User: The target is a cyanobacterial heavy metal transport/detoxification protein: MALKLNVPTLDNSDAADTIKSVILSSEPDTKIDVDLDSKTITLDGEASEETYKQLIEAAGYNISTK

The starting nanobody, numbered sequentially like the target: QVQLQESGGGLVQAGGSLRLSCAASGNIDSNGLKGWYRQAPGKEREFVAGIVGNGYTNYADSVKGRFTISRDNAKNTVYLQMNSLKPEDTAVYYCAVVQRVRGSRHEVQIYWGQGTQVTVSS

Backbone model:
């Protein structure tokens, strides 16, 4: 797994679906794993960490720095 | 270069409706996220609604059931239908689009509009 992000506002499967849709709309080759229990998203793809952070934040979800 | 122009804001009584429009110029990525955000005085900008290329939509909890995002790709335009407005919805509303950076492998940029004022009186 290339990048693991903590998303404290990741509360339910609808949030996960939204984040996946937003990321895949711009970065379709990204592998995305969402863990609702730990509120983390694991990303394996070609985009920079900053691009993935911007996509998640644009989708309306917060990222904890860590 | 993308430019965004919001319109449709104004003064409305509580319980009323407004429809915001965001017209984009230039080449925009039809697959990327298009969204609406708002900022009330003294507060940080918050997400309101978004729509992605496959038509998937999401909304902030505070506006679910009252606001509807839509788009017209032929016109490069995104809309926000706001119903059952409350004084708490008073804010400057911004649209934004996610655009792939030309010449970049996988980078995106987010382009922001200038904002349109929505004021809901009680």
């Amino acid at each position: 797994m290339a990048l693991k992000l903590n998303v404290p506002t990741l509360d339910n499967s609808d949030a996960a679906d939204t984040i996946k849709s937003v990321i895949l709309s711009s970065e379709p080759d990204t592998k995305i794993d969402v863990d609702l229990d730990s509120k983390t998203i694991t990303l394996d793809g070609e985009a920079s960490e900053e691009t993935y952070k911007q996509l998640i934040e644009a989708a309306g979800y917060n990222i904890s720095t860590k | 270069q993308v430019q965004l122009q919001e319109s449709g804001g104004g003064l409305v009584q509580a319980g009323g409706s407004l429809r915001l429009s965001c017209a984009a110029s230039g080449n925009i990525d039809s697959n990327g996220l298009k969204g609406w955000y708002r900022q009330a005085p003294g507060k940080e900008r918050e997400f309101v609604a978004g729509i992605v290329g496959n038509g998937y939509t999401n909304y902030a909890d505070s506006v679910k059931g009252r606001f509807t995002i839509s788009r017209d790709n032929a016109k490069n335009t995104v809309y926000l239908q706001m119903n059952s407005l409350k004084p708490e919805d008073t804010a400057v509303y911004y649209c934004a689009v996610v655009q792939r950076v030309r010449g970049s492998r996988h980078e995106v940029q987010i382009y922001w509009g200038q904002g349109t004022q929505v004021t809901v009186s009680s």

Advisor: All structures and binding effects here are computed predictions, not measurements.

User: The first mutant has serine in place of binder Gly32, which grazes target Ser25 and Ser26, and methionine in place of Val98, which rests on target Leu55. Does it bind worse than the start?

Advisor: Yes, predicted binding is far worse, with no reliable pose. Larger side chains may crowd the interface. The start remains the reference, the design each mutant builds on until one beats it.

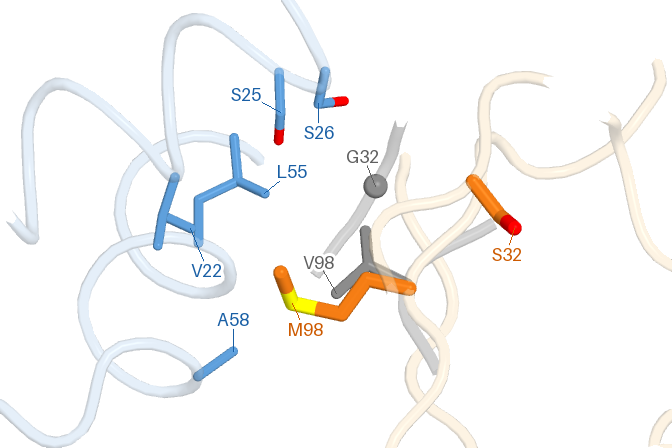
Methionine at 98 and serine at 32 near target Ser26 and Leu55, with old side chains gray, new ones orange and target residues blue. Here and below, any dashes link polar atoms that lie close in one sampled model; some don't hold up in repeat predictions, and the text doesn't count them.

User: Is affinity intact with leucine in place of Val52, which touches target Val22, and proline in place of Arg102, which has no stable contact?

Advisor: Yes, predicted affinity is about the same, so neither edit is kept. Leu52 adds target Ser21, perhaps offset by binder Val98 losing target Leu55.

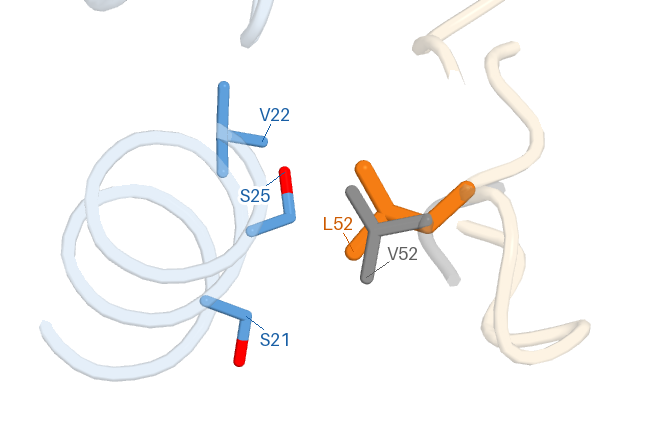
Leucine at 52 with target Ser21 and Val22.

User: Rate isoleucine in place of Leu33, glycine in place of Tyr56 and arginine in place of Gln109. Leu33 touches target Val22 and Ala58, Tyr56 engages target Asp14, Asp17, Thr18 and Ser21, and Gln109 has no lasting partner.

Advisor: They help predicted binding, and this becomes the reference. Ile33 contacts little and Gly56 nothing steadily, but Arg109 meets target Glu50 and Gln54 and hydrogen-bonds to Thr51. Binder Tyr37 and Ile110 gain bonds to target Glu57 and Gln54. Gripping this helix may outweigh the losses.

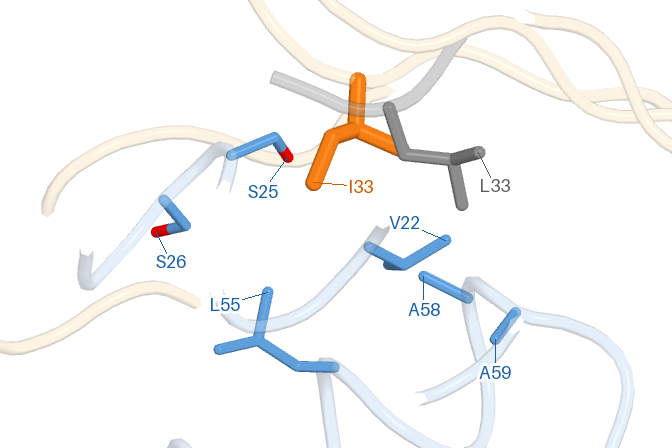
Isoleucine at 33 with target Val22 and Ala58.

User: Classify the effect of leucine in place of Val98, which grazes target Leu55 and Ala58, with proline in place of Val108, whose backbone bonds to target Thr51.

Advisor: Predicted binding is greatly decreased, and no convincing complex forms. Proline lacks an amide hydrogen, which could break that backbone bond.

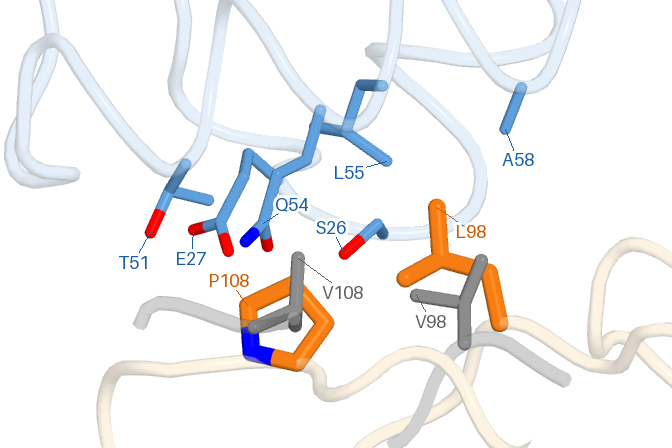
Proline at 108 and leucine at 98 with target Thr51 and Leu55.

User: Is binding worse with lysine in place of Asn58 and glutamate in place of Arg105? Asn58 touches target Thr18 and bonds to Ala59's backbone, while Arg105 brushes target Glu27.

Advisor: Yes, it is modelled as worse. Glu105 still brushes Glu27, but Lys58 only skims target Ser21. Lysine is probably too long for asparagine's bond.

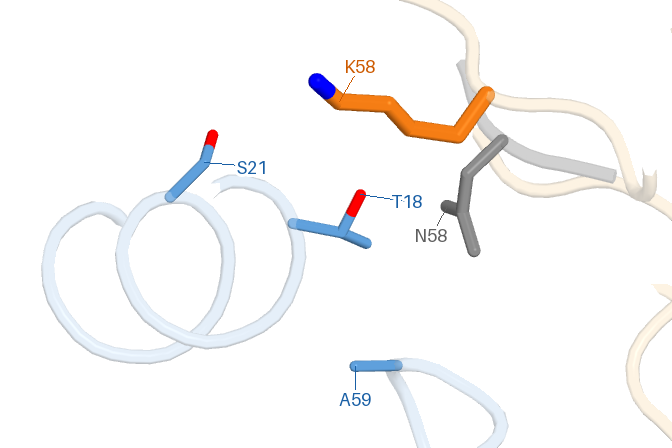
Lysine at 58 with target Thr18, Ser21 and Ala59.

User: Does affinity survive leucine in place of that same Asn58, with aspartate in place of Ile33, which lies loosely by target Val22, Leu55 and Ala58?

Advisor: No, predicted affinity drops. Asp33 bonds to target Ser25, while Leu58 merely grazes Val22. Losing asparagine's bond and putting charge beside a nonpolar patch may both cost.

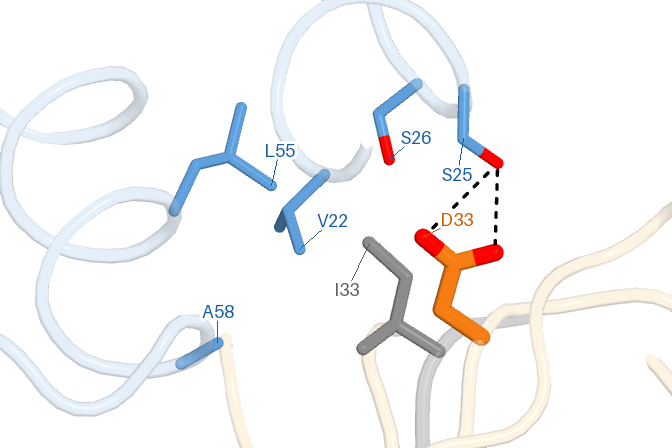
Aspartate at 33 with target Val22 and Ser25.

User: Rate arginine in place of Asn58, isoleucine in place of Val98 and lysine in place of Ile110, which lies against target Gln54, Glu57 and Ala58.

Advisor: They hurt predicted binding badly. Without a dependable pose, contacts cannot explain why.

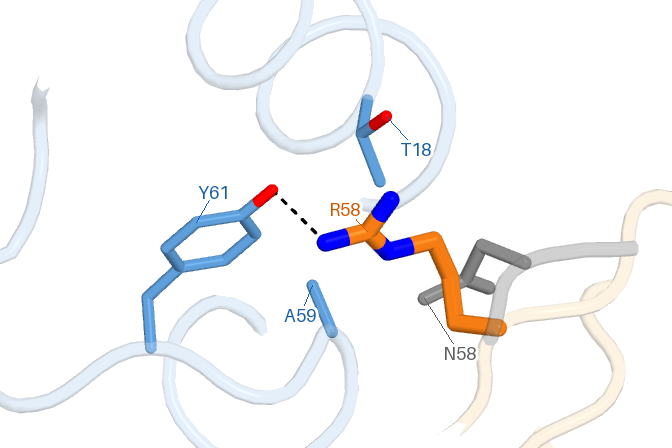
Arginine at 58 with target Thr18, Ala59 and Tyr61.

User: Classify leucine in place of Asn58, isoleucine in place of Val108 and valine in place of Ile110. All three contact the target's Thr51 to Ala59 stretch.

Advisor: Computed binding is sharply decreased, with no trustworthy pose. Leucine cannot supply asparagine's bond, and the conservative swaps may also spoil the fit.

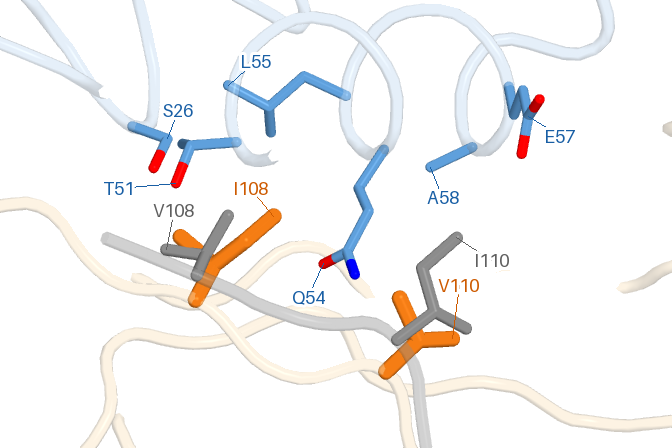
Isoleucine at 108 and valine at 110 with target Thr51 and Gln54.

User: Is binding worse with arginine in place of His106, valine in place of Glu107 and glutamate in place of Arg109? His106 bonds to target Glu27, Glu107 to target Ser48 and Thr51, and Arg109 to Thr51.

Advisor: Yes, far worse in the prediction, which finds no settled pose. Disrupting so much of CDR3's hydrogen bonding is a plausible cause.

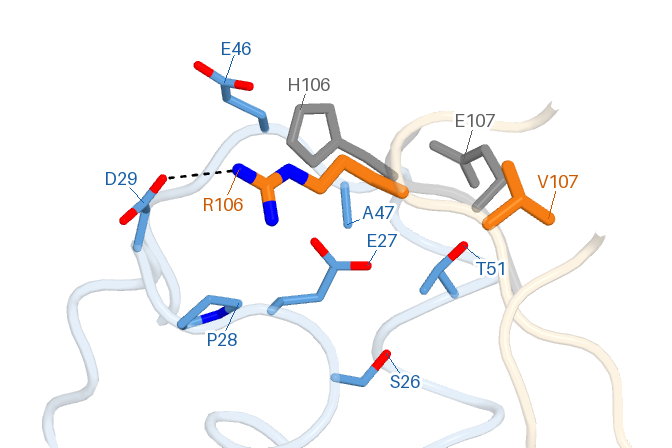
Arginine at 106 and valine at 107 with target Glu27 and Thr51.

User: Is affinity intact with leucine in place of Asn58 and phenylalanine in place of His106, which also rests on target Glu46 and Ala47?

Advisor: No, modelled affinity drops. Phe106 keeps only Glu46, and Leu58 makes glancing contacts. Neither side chain can hydrogen-bond, which probably matters.

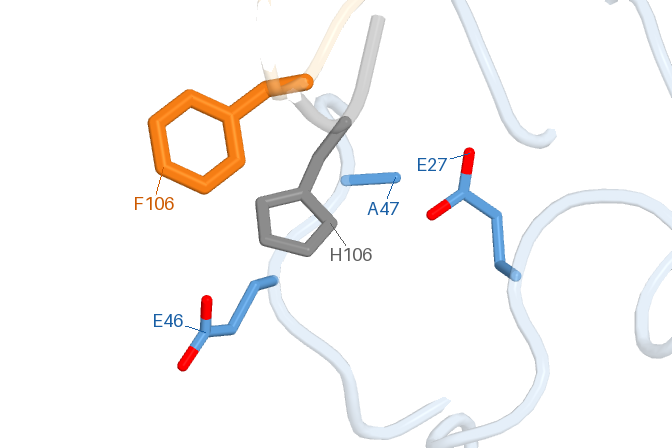
Phenylalanine at 106 with target Glu27, Glu46 and Ala47.

User: Rate phenylalanine in place of Val52, which touches target Val22, with proline in place of the unengaged Arg102.

Advisor: They help predicted binding, and both join the reference. Phe52 spans target Thr18, Val22 and Ala59. Binder Ile33 and Val98 settle onto target Ala58, and binder Asn58 bonds to target Tyr61, although binder Arg109 loses its grip. The ring probably fills space valine leaves open, since Pro102 brings no gain in the earlier pairing with Leu52.

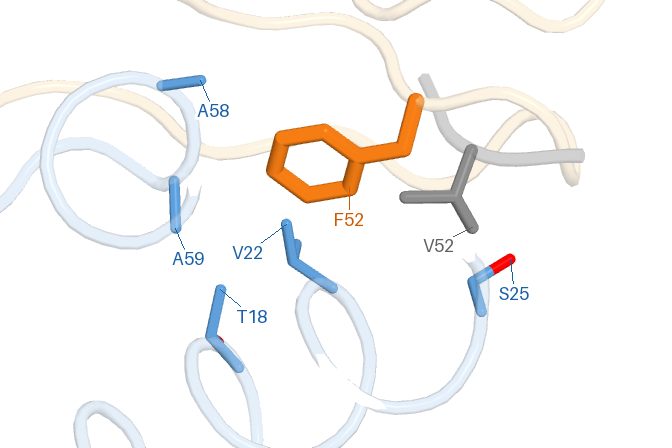
Phenylalanine at 52 with target Thr18, Val22 and Ala59.

User: Classify leucine in place of Ile33, now against target Ala58, with arginine in place of Glu107, the partner of target Ser48 and Thr51.

Advisor: Expected binding is greatly decreased. Leu33 touches target Val22, Ala58 and Ala59, but Arg107 loses glutamate's bonds, and binder Val108 loses its bond to Thr51. The broken polar network is the likelier cause.

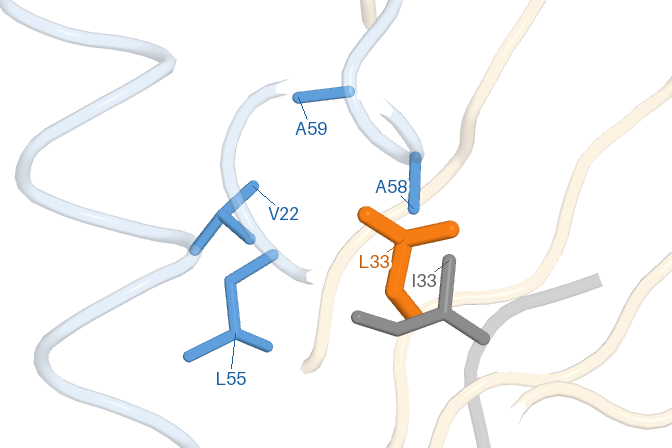
Leucine at 33 with target Val22, Ala58 and Ala59.

User: Is binding worse with lysine in place of Ile33 and tyrosines in place of Arg100 and Arg109? Arg100 forms a salt bridge with target Glu27, while Arg109 now only brushes target Gln54.

Advisor: Yes, predicted binding is far worse, with no credible pose. Burying lysine or removing the salt bridge could be responsible.

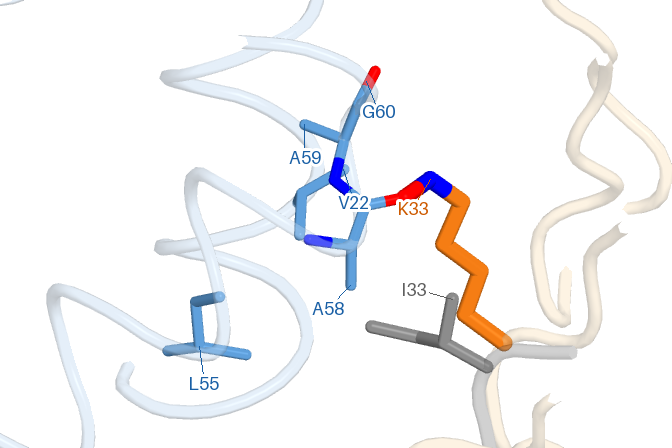
Lysine at 33 with target Val22, Leu55 and Ala58.

User: Does affinity hold with serine in place of Asn54, isoleucine in place of Val108 and aspartate in place of Arg109? Asn54 grazes target Ser21, and Val108 sits on target Thr51 and Leu55.

Advisor: No, computed affinity drops. Ser54 and Asp109 make no lasting contact. Ile108 touches target Gln54 and Leu55 but loses the Thr51 bond, and binder Glu107 loses its bonds to target Ser48. Extra bulk or reversed charge may shift the loop.

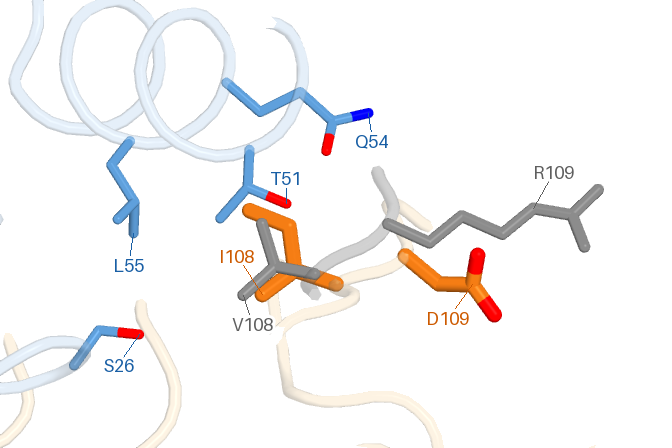
Isoleucine at 108 and aspartate at 109 with target Thr51 and Gln54.

User: Rate lysine in place of Arg100, which bonds to target Ser26 and Glu27, with threonine in place of Ile110, which leans on target Gln54 and bonds to it through the backbone.

Advisor: They help predicted binding, making this the reference. Lys100 keeps arginine's interactions and also nestles against Ser26, while Thr110 adds a side-chain hydrogen bond to Gln54. A hydroxyl plausibly suits that polar neighbor, though either edit could supply the gain.

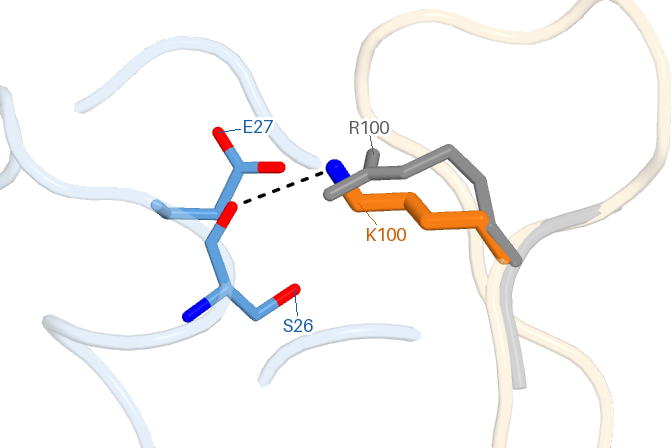
Lysine at 100 with target Ser26 and Glu27.

User: Classify threonine in place of Ile33 and serine in place of Val98. Both old residues press on target Ala58.

Advisor: Modelled binding is strongly decreased. Thr33 keeps that contact, Ser98 hardly reaches it, and binder Glu107 releases target Ser48. Smaller polar groups probably cover this nonpolar spot poorly.

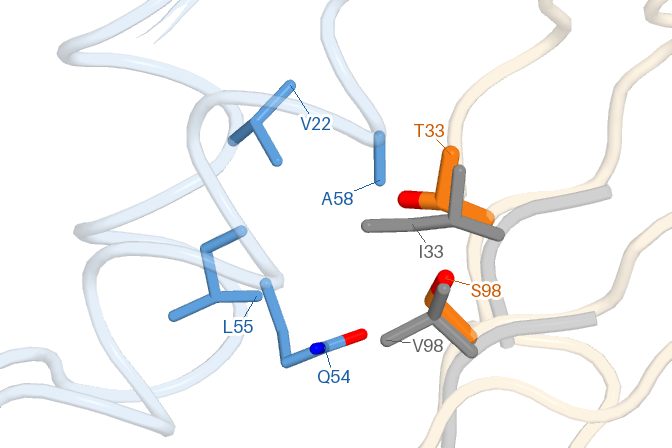
Threonine at 33 and serine at 98 with target Leu55 and Ala58.

User: Is binding worse with leucines in place of Asn58, bonded to target Ala59 and Tyr61, and Glu107, bonded to target Ser48 and Thr51?

Advisor: Yes, it is predicted to be far worse, and no reliable complex emerges. Polar anchors are probably lost at both ends of the interface.

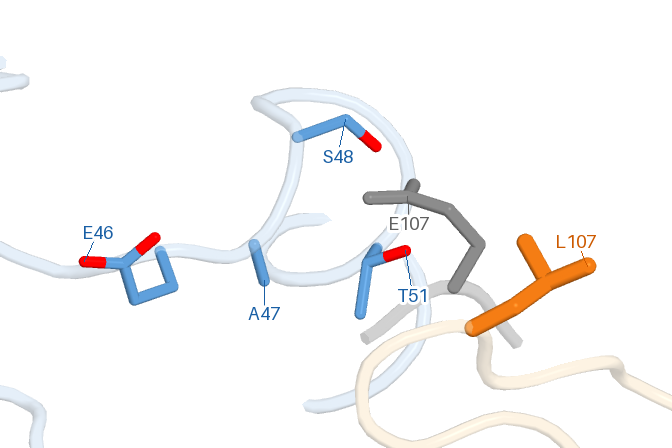
Leucine at 107 with target Ser48 and Thr51.

User: Is affinity intact with leucine in place of Phe52, which covers target Thr18, Val22 and Ala59, and aspartate in place of that same Glu107?

Advisor: No, predicted affinity falls steeply. Leu52 reaches only target Ser21 and Val22, and binder Asn58 loses target Tyr61. Asp107 keeps the hydrogen bonds but no longer rests against Ser48. Either smaller side chain may loosen the fit.

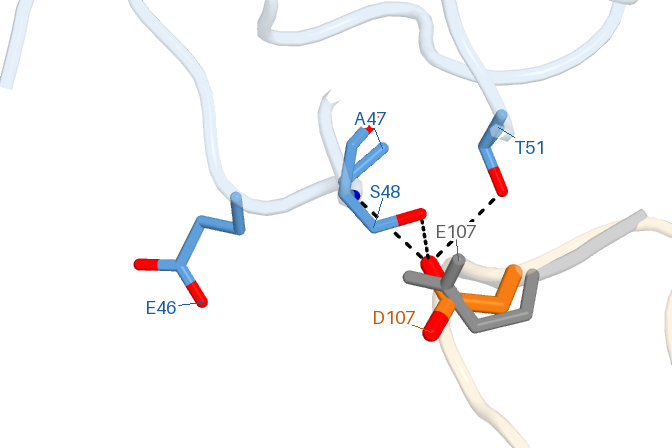
Aspartate at 107 with target Ser48 and Thr51.

User: Which design is best overall?

Advisor: The reference carrying Ile33, Phe52, Gly56, Lys100, Pro102, Arg109 and Thr110 has a confidently modelled interface and is predicted to bind far better than the start: QVQLQESGGGLVQAGGSLRLSCAASGNIDSNGIKGWYRQAPGKEREFVAGIFGNGGTNYADSVKGRFTISRDNAKNTVYLQMNSLKPEDTAVYYCAVVQKVPGSRHEVRTYWGQGTQVTVSS

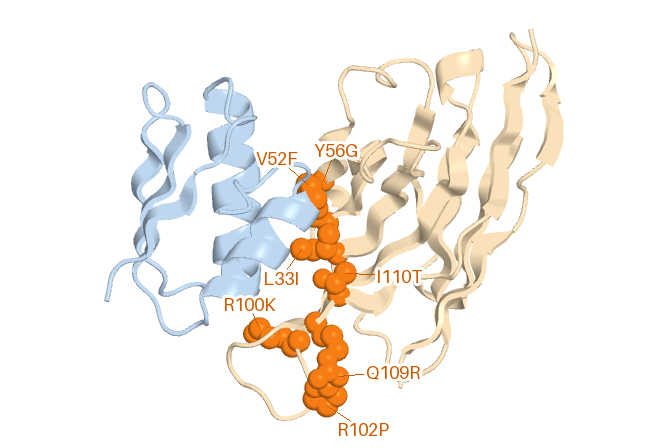
The final complex, with the target pale blue, the binder pale orange and changed side chains as orange spheres.

User: What does this target want from a binder?

Advisor: The predictions favor a nonpolar center, with an aromatic ring at binder position 52 over target Val22 and Ala59, and Ile33 and Val98 against target Ala58. Framework Tyr37 and Phe47 also make contact but are untested.

Around that center, they favor well-fitted polar partners: Asn58 for target Ala59 and Tyr61, a positive residue at 100 plus His106 for target Glu27, Glu107 for target Ser48 and Thr51, Val108's backbone for target Thr51, and Thr110 for target Gln54.

They disfavor polar or charged residues at binder position 33, acidic ones at 109, and replacing Asn58, Val98, His106, Glu107 or Val108. Because every mutant combines edits, these single-position preferences remain inferences.